# Nanobody designs against a LysR family transcriptional regulator

The target is a LysR family transcriptional regulator from Pseudomonadota, possibly a single domain of it.

Target sequence: MDRFLSIEAFVRVAETRSFAEAARQLGVTNSVVTHRVQQLERFIEAPLFHRSTRHVRLSEVGETYYKQCAEAVCMLTDLTAPMRG

Starting nanobody (numbered sequentially, like the target): QVQLVESGGGLVQAGDSLRVSCAGSGFAFRNYIMGWFRQAPGKEREFVASIWPAGVADYADSVRGRFTISRDNAESMMYLQMNSLKPEDTAVYYCAASSDVTRPLTSVEDVDYWGQGTQVTVSS

Structure prediction before any mutation:
């Protein structure tokens, strides 16, 4: 598992509230986004989203993990932003 | 002592572009959903755009495709680039921040902190 790609996918799904929109923004297929989120859930041994809702919504574990993951993604984006502008 | 300070407002002609800025201080800017709301004379304050910590943006339908929100977490700055301005965009534009990252910032009730506002006037 590429841990960063899985975290990036998770954060994008959380913020867009849509696996499909996350996939479009990341430039990958819906199945790739789903797989990356599932790999992350297997790694942490907990669901990150409520499995029974029609709308994408973070689980309690998902909320906690998002706060950690979003900060990490922001920090990495900040490191590369000046290089491209 | 949280502060949100808007700047860049002014008087422009219909069809022009304008960029407004918001500087945040006194809180962990990178952990907040940041947003722009606006209030025209005699109307209620309404959602314009918001941007999540990792950069996903949400827009009101009335501005989608014309306005672009962005943020610079390292400098604690948020921006709103407003293109193809219309007289209907005339309003005071308010910077907003919300710490609740479990849902989008699209409602005035969800705002934790407000700026003082910057006037944007679009003449025909």
């Amino acid at each position: 598992m590429d841990r960063f790609l899985s975290i990036e996918a998770f954060v994008r799904v959380a913020e867009t509230r849509s696996f499909a929109e996350a996939a479009r923004q990341l430039g990958v297929t819906n199945s790739v986004v789903t797989h990356r989120v599932q790999q992350l859930e297997r790694f942490i041994e907990a669901p990150l989203f409520h499995r029974s809702t029609r709308h994408v919504r973070l689980s309690e574990v998902g909320e906690t993990y998002y706060k950690q993951c979003a900060e990490a993604v922001c920090m990495l984006t900040d490191l590369t932003a000046p290089m491209r502008g | 002592q949280v502060q949100l300070v808007e700047s860049g407002g002014g008087l422009v002609q219909a069809g022009d572009s304008l960029r407004v800025s918001c500087a945040g201080s006194g809180f962990a800017f990178r952990n907040y959903i940041m947003g722009w709301f606006r209030q025209a004379p005699g109307k209620e304050r309404e959602f314009v755009a918001s941007i999540w910590p990792a950069g996903v943006a949400d827009y009101a339908d009335s501005v989608r495709g014309r306005f672009t929100i962005s943020r610079d977490n390292a400098e604690s700055m948020m921006y709103l680039q407003m293109n193809s301005l219309k007289p209907e965009d005339t309003a005071v534009y308010y910077c907003a921040a919300s710490s609740d990252v479990t849902r989008p910032l699209t409602s005035v009730e969800d705002v934790d902190y407000w700026g003082q506002g910057t006037q944007v006037t679009v003449s025909s």

All structures and binding effects described here were predicted by a model, and none was measured experimentally.

## Design 1: V56->L + T102->R

In the starting nanobody, V56 of CDR2 lay against target E15 and T16 and made a backbone hydrogen bond to E15, while T102 of CDR3 contacted target E63. Enlarging both gave a far poorer predicted binder, and the start remained the running best. The variant could not be placed reliably on the target. Either longer side chain may have crowded the interface.

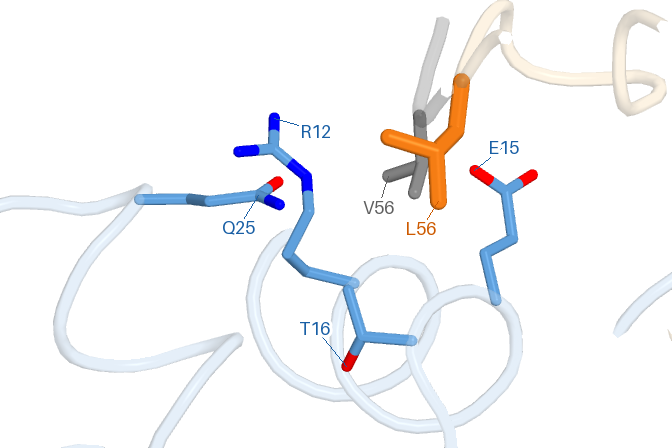
Binder change V56->L near target R12, E15, T16 and Q25, with the old side chain in gray, the new one in orange and target residues in blue. Here and below, any dashes link polar atoms that lie close in one sampled model; some don't hold up in repeat predictions, and the text doesn't count them.

## Design 2: R30->K + D58->N

Binder R30 (CDR1) formed a salt bridge with target D78, and binder D58 (CDR2) formed another with R17, in a target loop. Predicted affinity was much lower after these changes, and no dependable complex emerged. Lysine keeps a positive charge, whereas asparagine is neutral, so losing the pairing with R17 is a plausible, unproven cause.

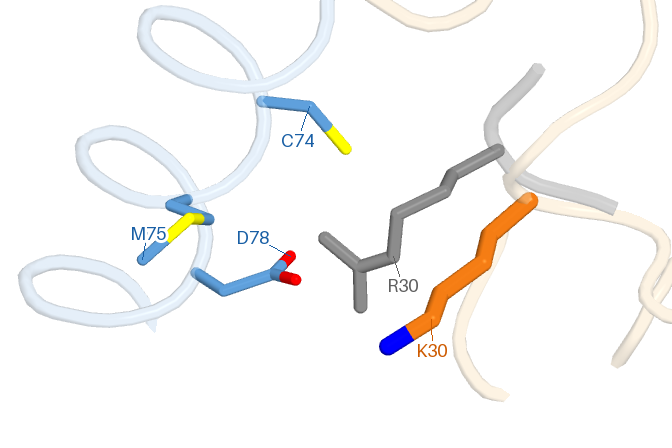
Binder change R30->K near target C74, M75 and D78.

## Design 3: R30->H + N31->L

Beside R30 and its bridge to target D78, binder N31 only grazed target E71. The changes were predicted to improve binding, and this design became the running best.

H30 hydrogen-bonded to target E71 and rested against E71 and C74, while L31 covered A70 and E71 on the same helix. In CDR2, P53 gained contact with target Y66, and G55 gained a backbone hydrogen bond to target E15. A closer, more nonpolar fit to the helix apparently outweighed the lost salt bridge, although neither change was tested alone.

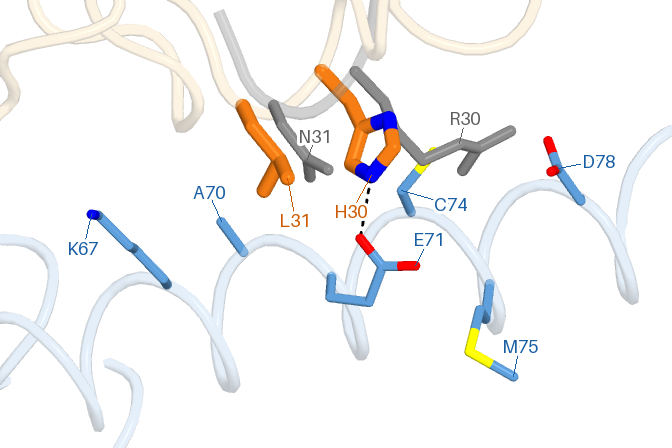
Binder changes R30->H + N31->L near target K67, A70, E71, C74 and D78.

## Design 4: P53->V + A54->Y

In CDR2 of the running best, P53 touched target Y66, and A54 made a backbone hydrogen bond to target E15. The calculation strongly disfavored their replacement.

Y54 nevertheless reached target V11, E15, Y66 and A70 and hydrogen-bonded to the backbone of C69 and A70. Both new residues made backbone hydrogen bonds to E15. However, V53 lacked the Y66 contact, binder G55 lost its bond to E15, and binder H30 no longer packed against E71. The loop may have shifted to accommodate the tyrosine hydroxyl or the branched valine.

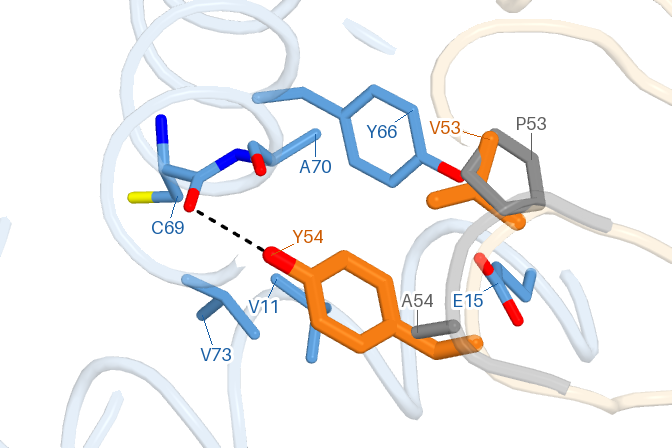
Binder changes P53->V + A54->Y near target V11, E15, Y66, C69, A70 and V73.

## Design 5: H30->M + L31->M

Binder H30 contacted target E71 and C74, with a hydrogen bond to E71, and binder L31 lay over A70 and E71. With methionine at both positions, the design was inferior by the score.

M30 retained the packing but not the hydrogen bond. M31 contacted target K67 instead, and binder P53 lost target Y66. Flexible methionines probably could not replace the polar interaction of histidine and the fit of leucine against A70.

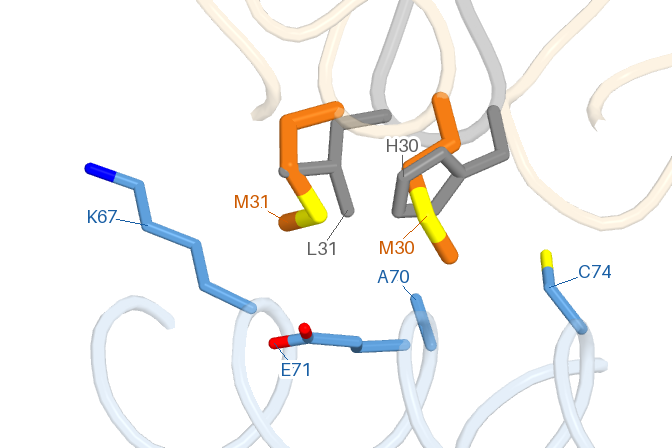
Binder changes H30->M + L31->M near target K67, A70, E71 and C74.

## Design 6: P53->T + V56->T

These changes replaced binder P53, which touched target Y66, and binder V56, which lay against target E15 and T16. They were predicted to impair binding severely, and the binding mode was uncertain. Threonine resembles valine in shape but carries a hydroxyl, which may be costly to bury at either position.

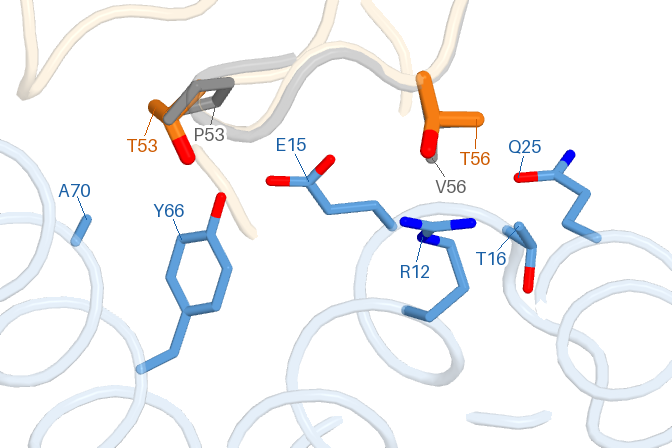
Binder changes P53->T + V56->T, overlaid on the earlier design's pose, near target E15, T16, Y66 and A70.

## Design 7: A54->F + R103->G

Binder A54 engaged target E15 through a backbone hydrogen bond, and R103 of CDR3 had no persistent target contact. The resulting design was a better predicted binder and became the running best.

F54 kept the hydrogen bond and settled among target V11, E15, Y66, C69, A70 and V73, a largely nonpolar patch spanning two helices. G103 made no lasting contact. Covering this patch with an aromatic ring is the likeliest explanation, though glycine could have contributed by altering CDR3 flexibility or charge.

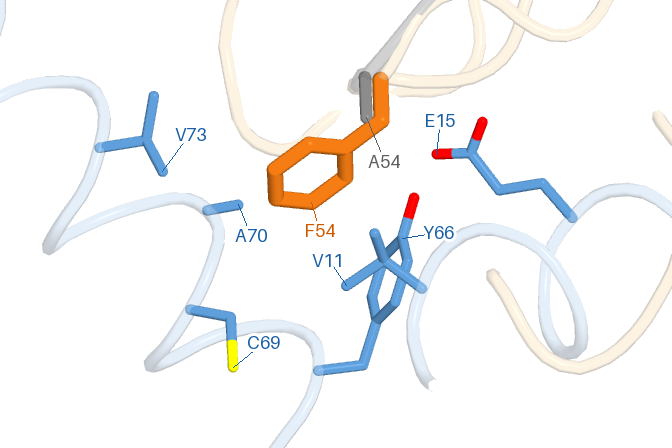
Binder change A54->F near target V11, E15, Y66, C69, A70 and V73.

## Design 8: L31->N + F54->A

Binder L31 now rested on target A70, and F54 covered the nonpolar patch. Restoring the starting residue at both positions made predicted affinity much lower.

A54 kept only the backbone bond to target E15, and N31 merely brushed target K67 and E71. Binder H30 lost its E71 hydrogen bond and C74 contact. Binder W52 traded target R17 for Y66, and binder V101 gained target K67. The two hydrophobic residues had probably helped to seat their neighbors as well as burying surface themselves.

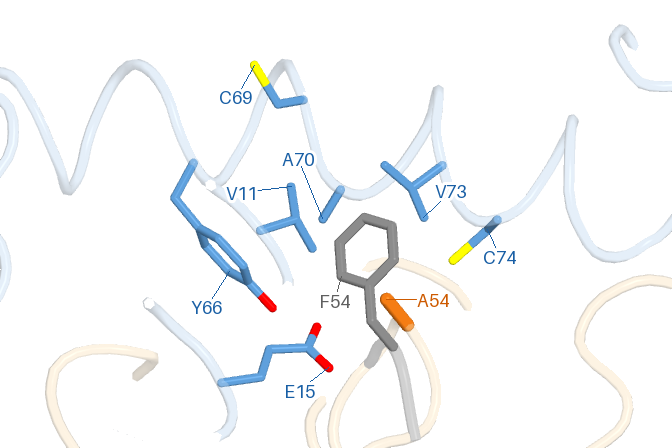
Binder change F54->A near target V11, E15, Y66, C69, A70 and V73.

## Design 9: V56->A + P104->N

Binder V56 contacted target E15 and T16, and P104 of CDR3 lay against target R17. This pair of changes was far inferior by the score.

A56 held on to E15 but lost T16, and N104 scarcely reached R17. Binder D100 also came close to target E63, another negative charge. Reduced packing and charge repulsion could both have contributed.

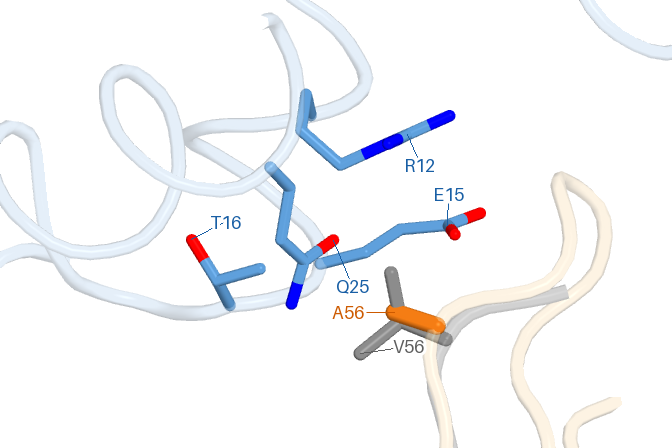
Binder change V56->A near target R12, E15, T16 and Q25.

## Design 10: D58->F + P104->Q

Both original binder residues engaged target R17, D58 through a salt bridge and P104 through packing. The calculation disfavored the changes.

F58 made only glancing contact with target E15 and T16, and Q104 with R17. Binder T102 and G103 gained backbone hydrogen bonds to R17, but these apparently did not make up for the lost charge pairing and proline contact.

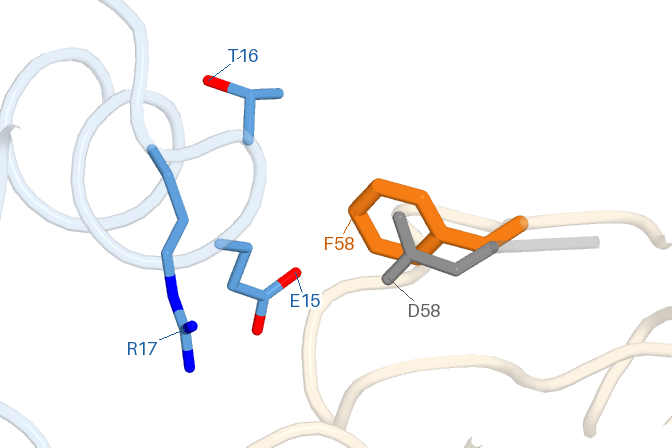
Binder change D58->F near target E15, T16 and R17.

## Design 11: F54->Y + V56->L

Binder F54 occupied the patch around target V11, Y66 and A70, with V56 nearby against target E15 and T16. The variant was a much poorer predicted binder, with no trustworthy placement on the target. Each new residue had already appeared in a strongly disfavored design. Limited room for a hydroxyl at position 54 or a longer chain at 56 would fit, but the effects could not be separated.

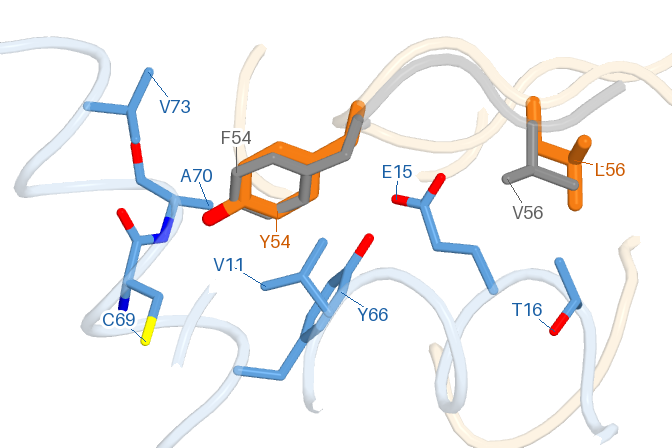
Binder changes F54->Y + V56->L near target V11, E15, T16, Y66 and A70.

## Design 12: L31->H + G55->D

Binder L31 touched target A70, and binder G55 made a backbone hydrogen bond to target E15. Predicted affinity was sharply lower with these changes, and the model did not settle on a complex. Aspartate would put a negative charge beside E15 and restrict the backbone, while histidine would offer A70 a more polar partner.

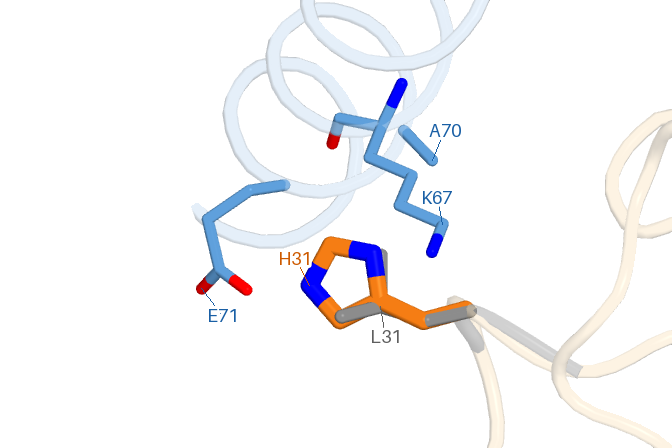
Binder change L31->H, overlaid on the earlier design's pose, near target K67, A70 and E71.

## Design 13: D58->G + P104->R

These changes removed the salt bridge between binder D58 and target R17, and replaced the proline lying against that arginine. They were predicted to impair binding.

G58 had no sustained target contact. R104 still touched R17 but brought a like charge close to it, and binder W52 lost its R17 contact. Binder T102 and G103 again formed backbone hydrogen bonds to R17. Exchanging attraction for repulsion probably outweighed those bonds.

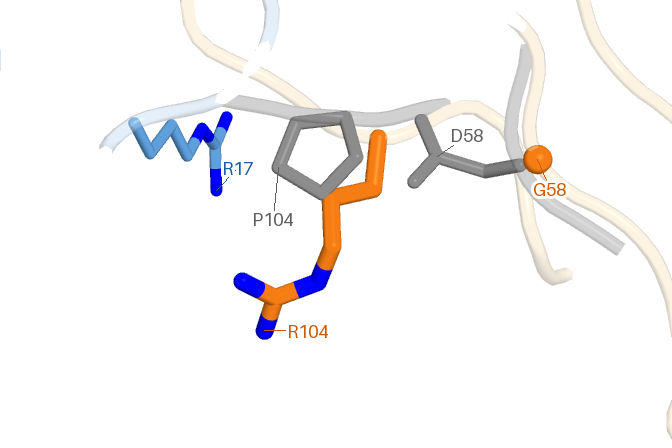
Binder changes D58->G + P104->R near target R17.

## Design 14: P53->L + S107->R

Binder P53 contacted target Y66, whereas S107 of CDR3 had no regular contact with the target. The calculation favored this design, which became the running best.

L53 lay against target Y66 and A70 and made backbone hydrogen bonds to E15 and Y66. Binder W52 also gained Y66, while binder S99 formed a backbone hydrogen bond to target K67 and V101 packed against it. Unlike proline, leucine has a backbone NH to donate, and it reaches further than the valine and threonine tried earlier, which may explain the fit. R107 stayed free of lasting contact, although an indirect effect was possible.

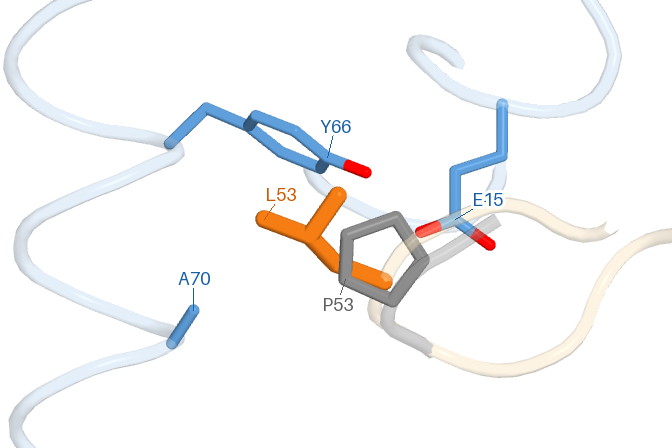
Binder change P53->L near target E15, Y66 and A70.

## Design 15: L31->F + S99->G

Binder L31 rested on target A70, and S99 of CDR3 made the backbone hydrogen bond to target K67. The substitutions gave a poorer predicted binder.

F31 contacted target A70 and E71, but G99 only skimmed K67. Packing was also lost between binder H30 and target E71, binder W52 and target Y66, and binder L53 and target A70. The larger ring may have displaced its neighbors, or glycine may have loosened CDR3.

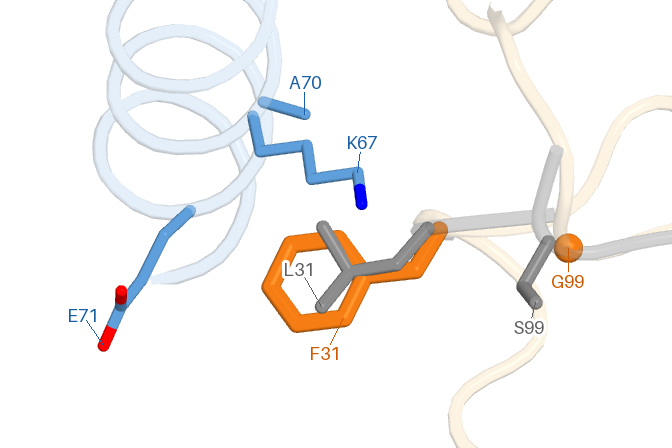
Binder changes L31->F + S99->G near target K67, A70 and E71.

## Design 16: L53->A + F54->M

Binder L53 and F54 together covered target Y66 and A70, with F54 extending to V11, E15 and C69. By the score, the changed design was greatly inferior.

A53 made only faint contacts. M54 touched target V11, E15 and V73 and kept the backbone bond to E15, but left Y66, C69 and A70. Binder L31 gained target E71. Uncovering the helix around Y66 and A70 probably accounted for the loss.

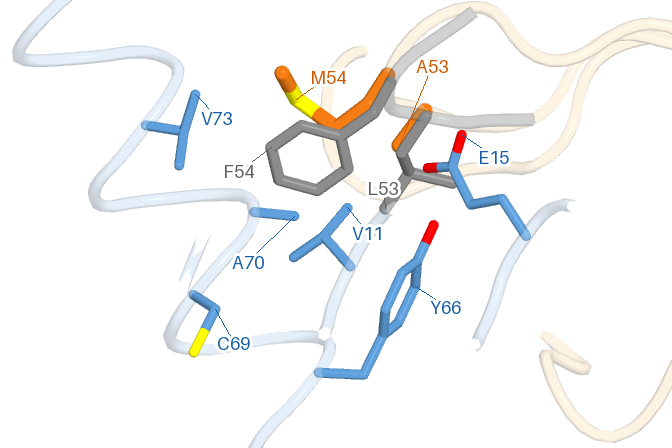
Binder changes L53->A + F54->M near target V11, E15, Y66, C69, A70 and V73.

## Final design and target preferences

Design 14 was the best overall and a far better predicted binder than the start, with a confidently modelled interface. It carried R30->H + N31->L + P53->L + A54->F + R103->G + S107->R.

Final nanobody: QVQLVESGGGLVQAGDSLRVSCAGSGFAFHLYIMGWFRQAPGKEREFVASIWLFGVADYADSVRGRFTISRDNAESMMYLQMNSLKPEDTAVYYCAASSDVTGPLTRVEDVDYWGQGTQVTVSS

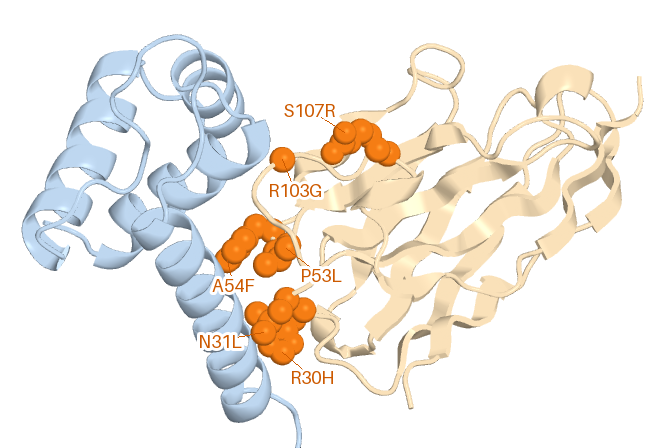
The final complex, with the target in pale blue, the binder in pale orange and side chains that differ from the start as orange spheres.

Because changes were always paired, the preferences at individual positions are inferences. The predictions favor a hydrophobic CDR2, with phenylalanine at 54 and leucine at 53 covering the target patch around V11, Y66, C69 and A70. Binder residues 52 to 56 all hydrogen-bond to target E15 through backbone atoms on one side or the other. Within this stretch, W52 also contacts target R17 and Y66, while glycine at 55 and valine at 56 appear worth keeping.

In CDR1, the predictions favor histidine at 30 for target E71 and C74, and leucine at 31 for A70. Target R17 appears best served by aspartate at binder position 58 and proline at 104. Binder S99 and V101 complete the interface around target K67, with V101 also reaching E63 and Y66.

The calculations argue against tyrosine at 54, smaller residues at 53 or 54, and larger, smaller or more polar replacements for V56. They also disfavor designs that remove the D58 salt bridge or place like charges beside target E15 or R17.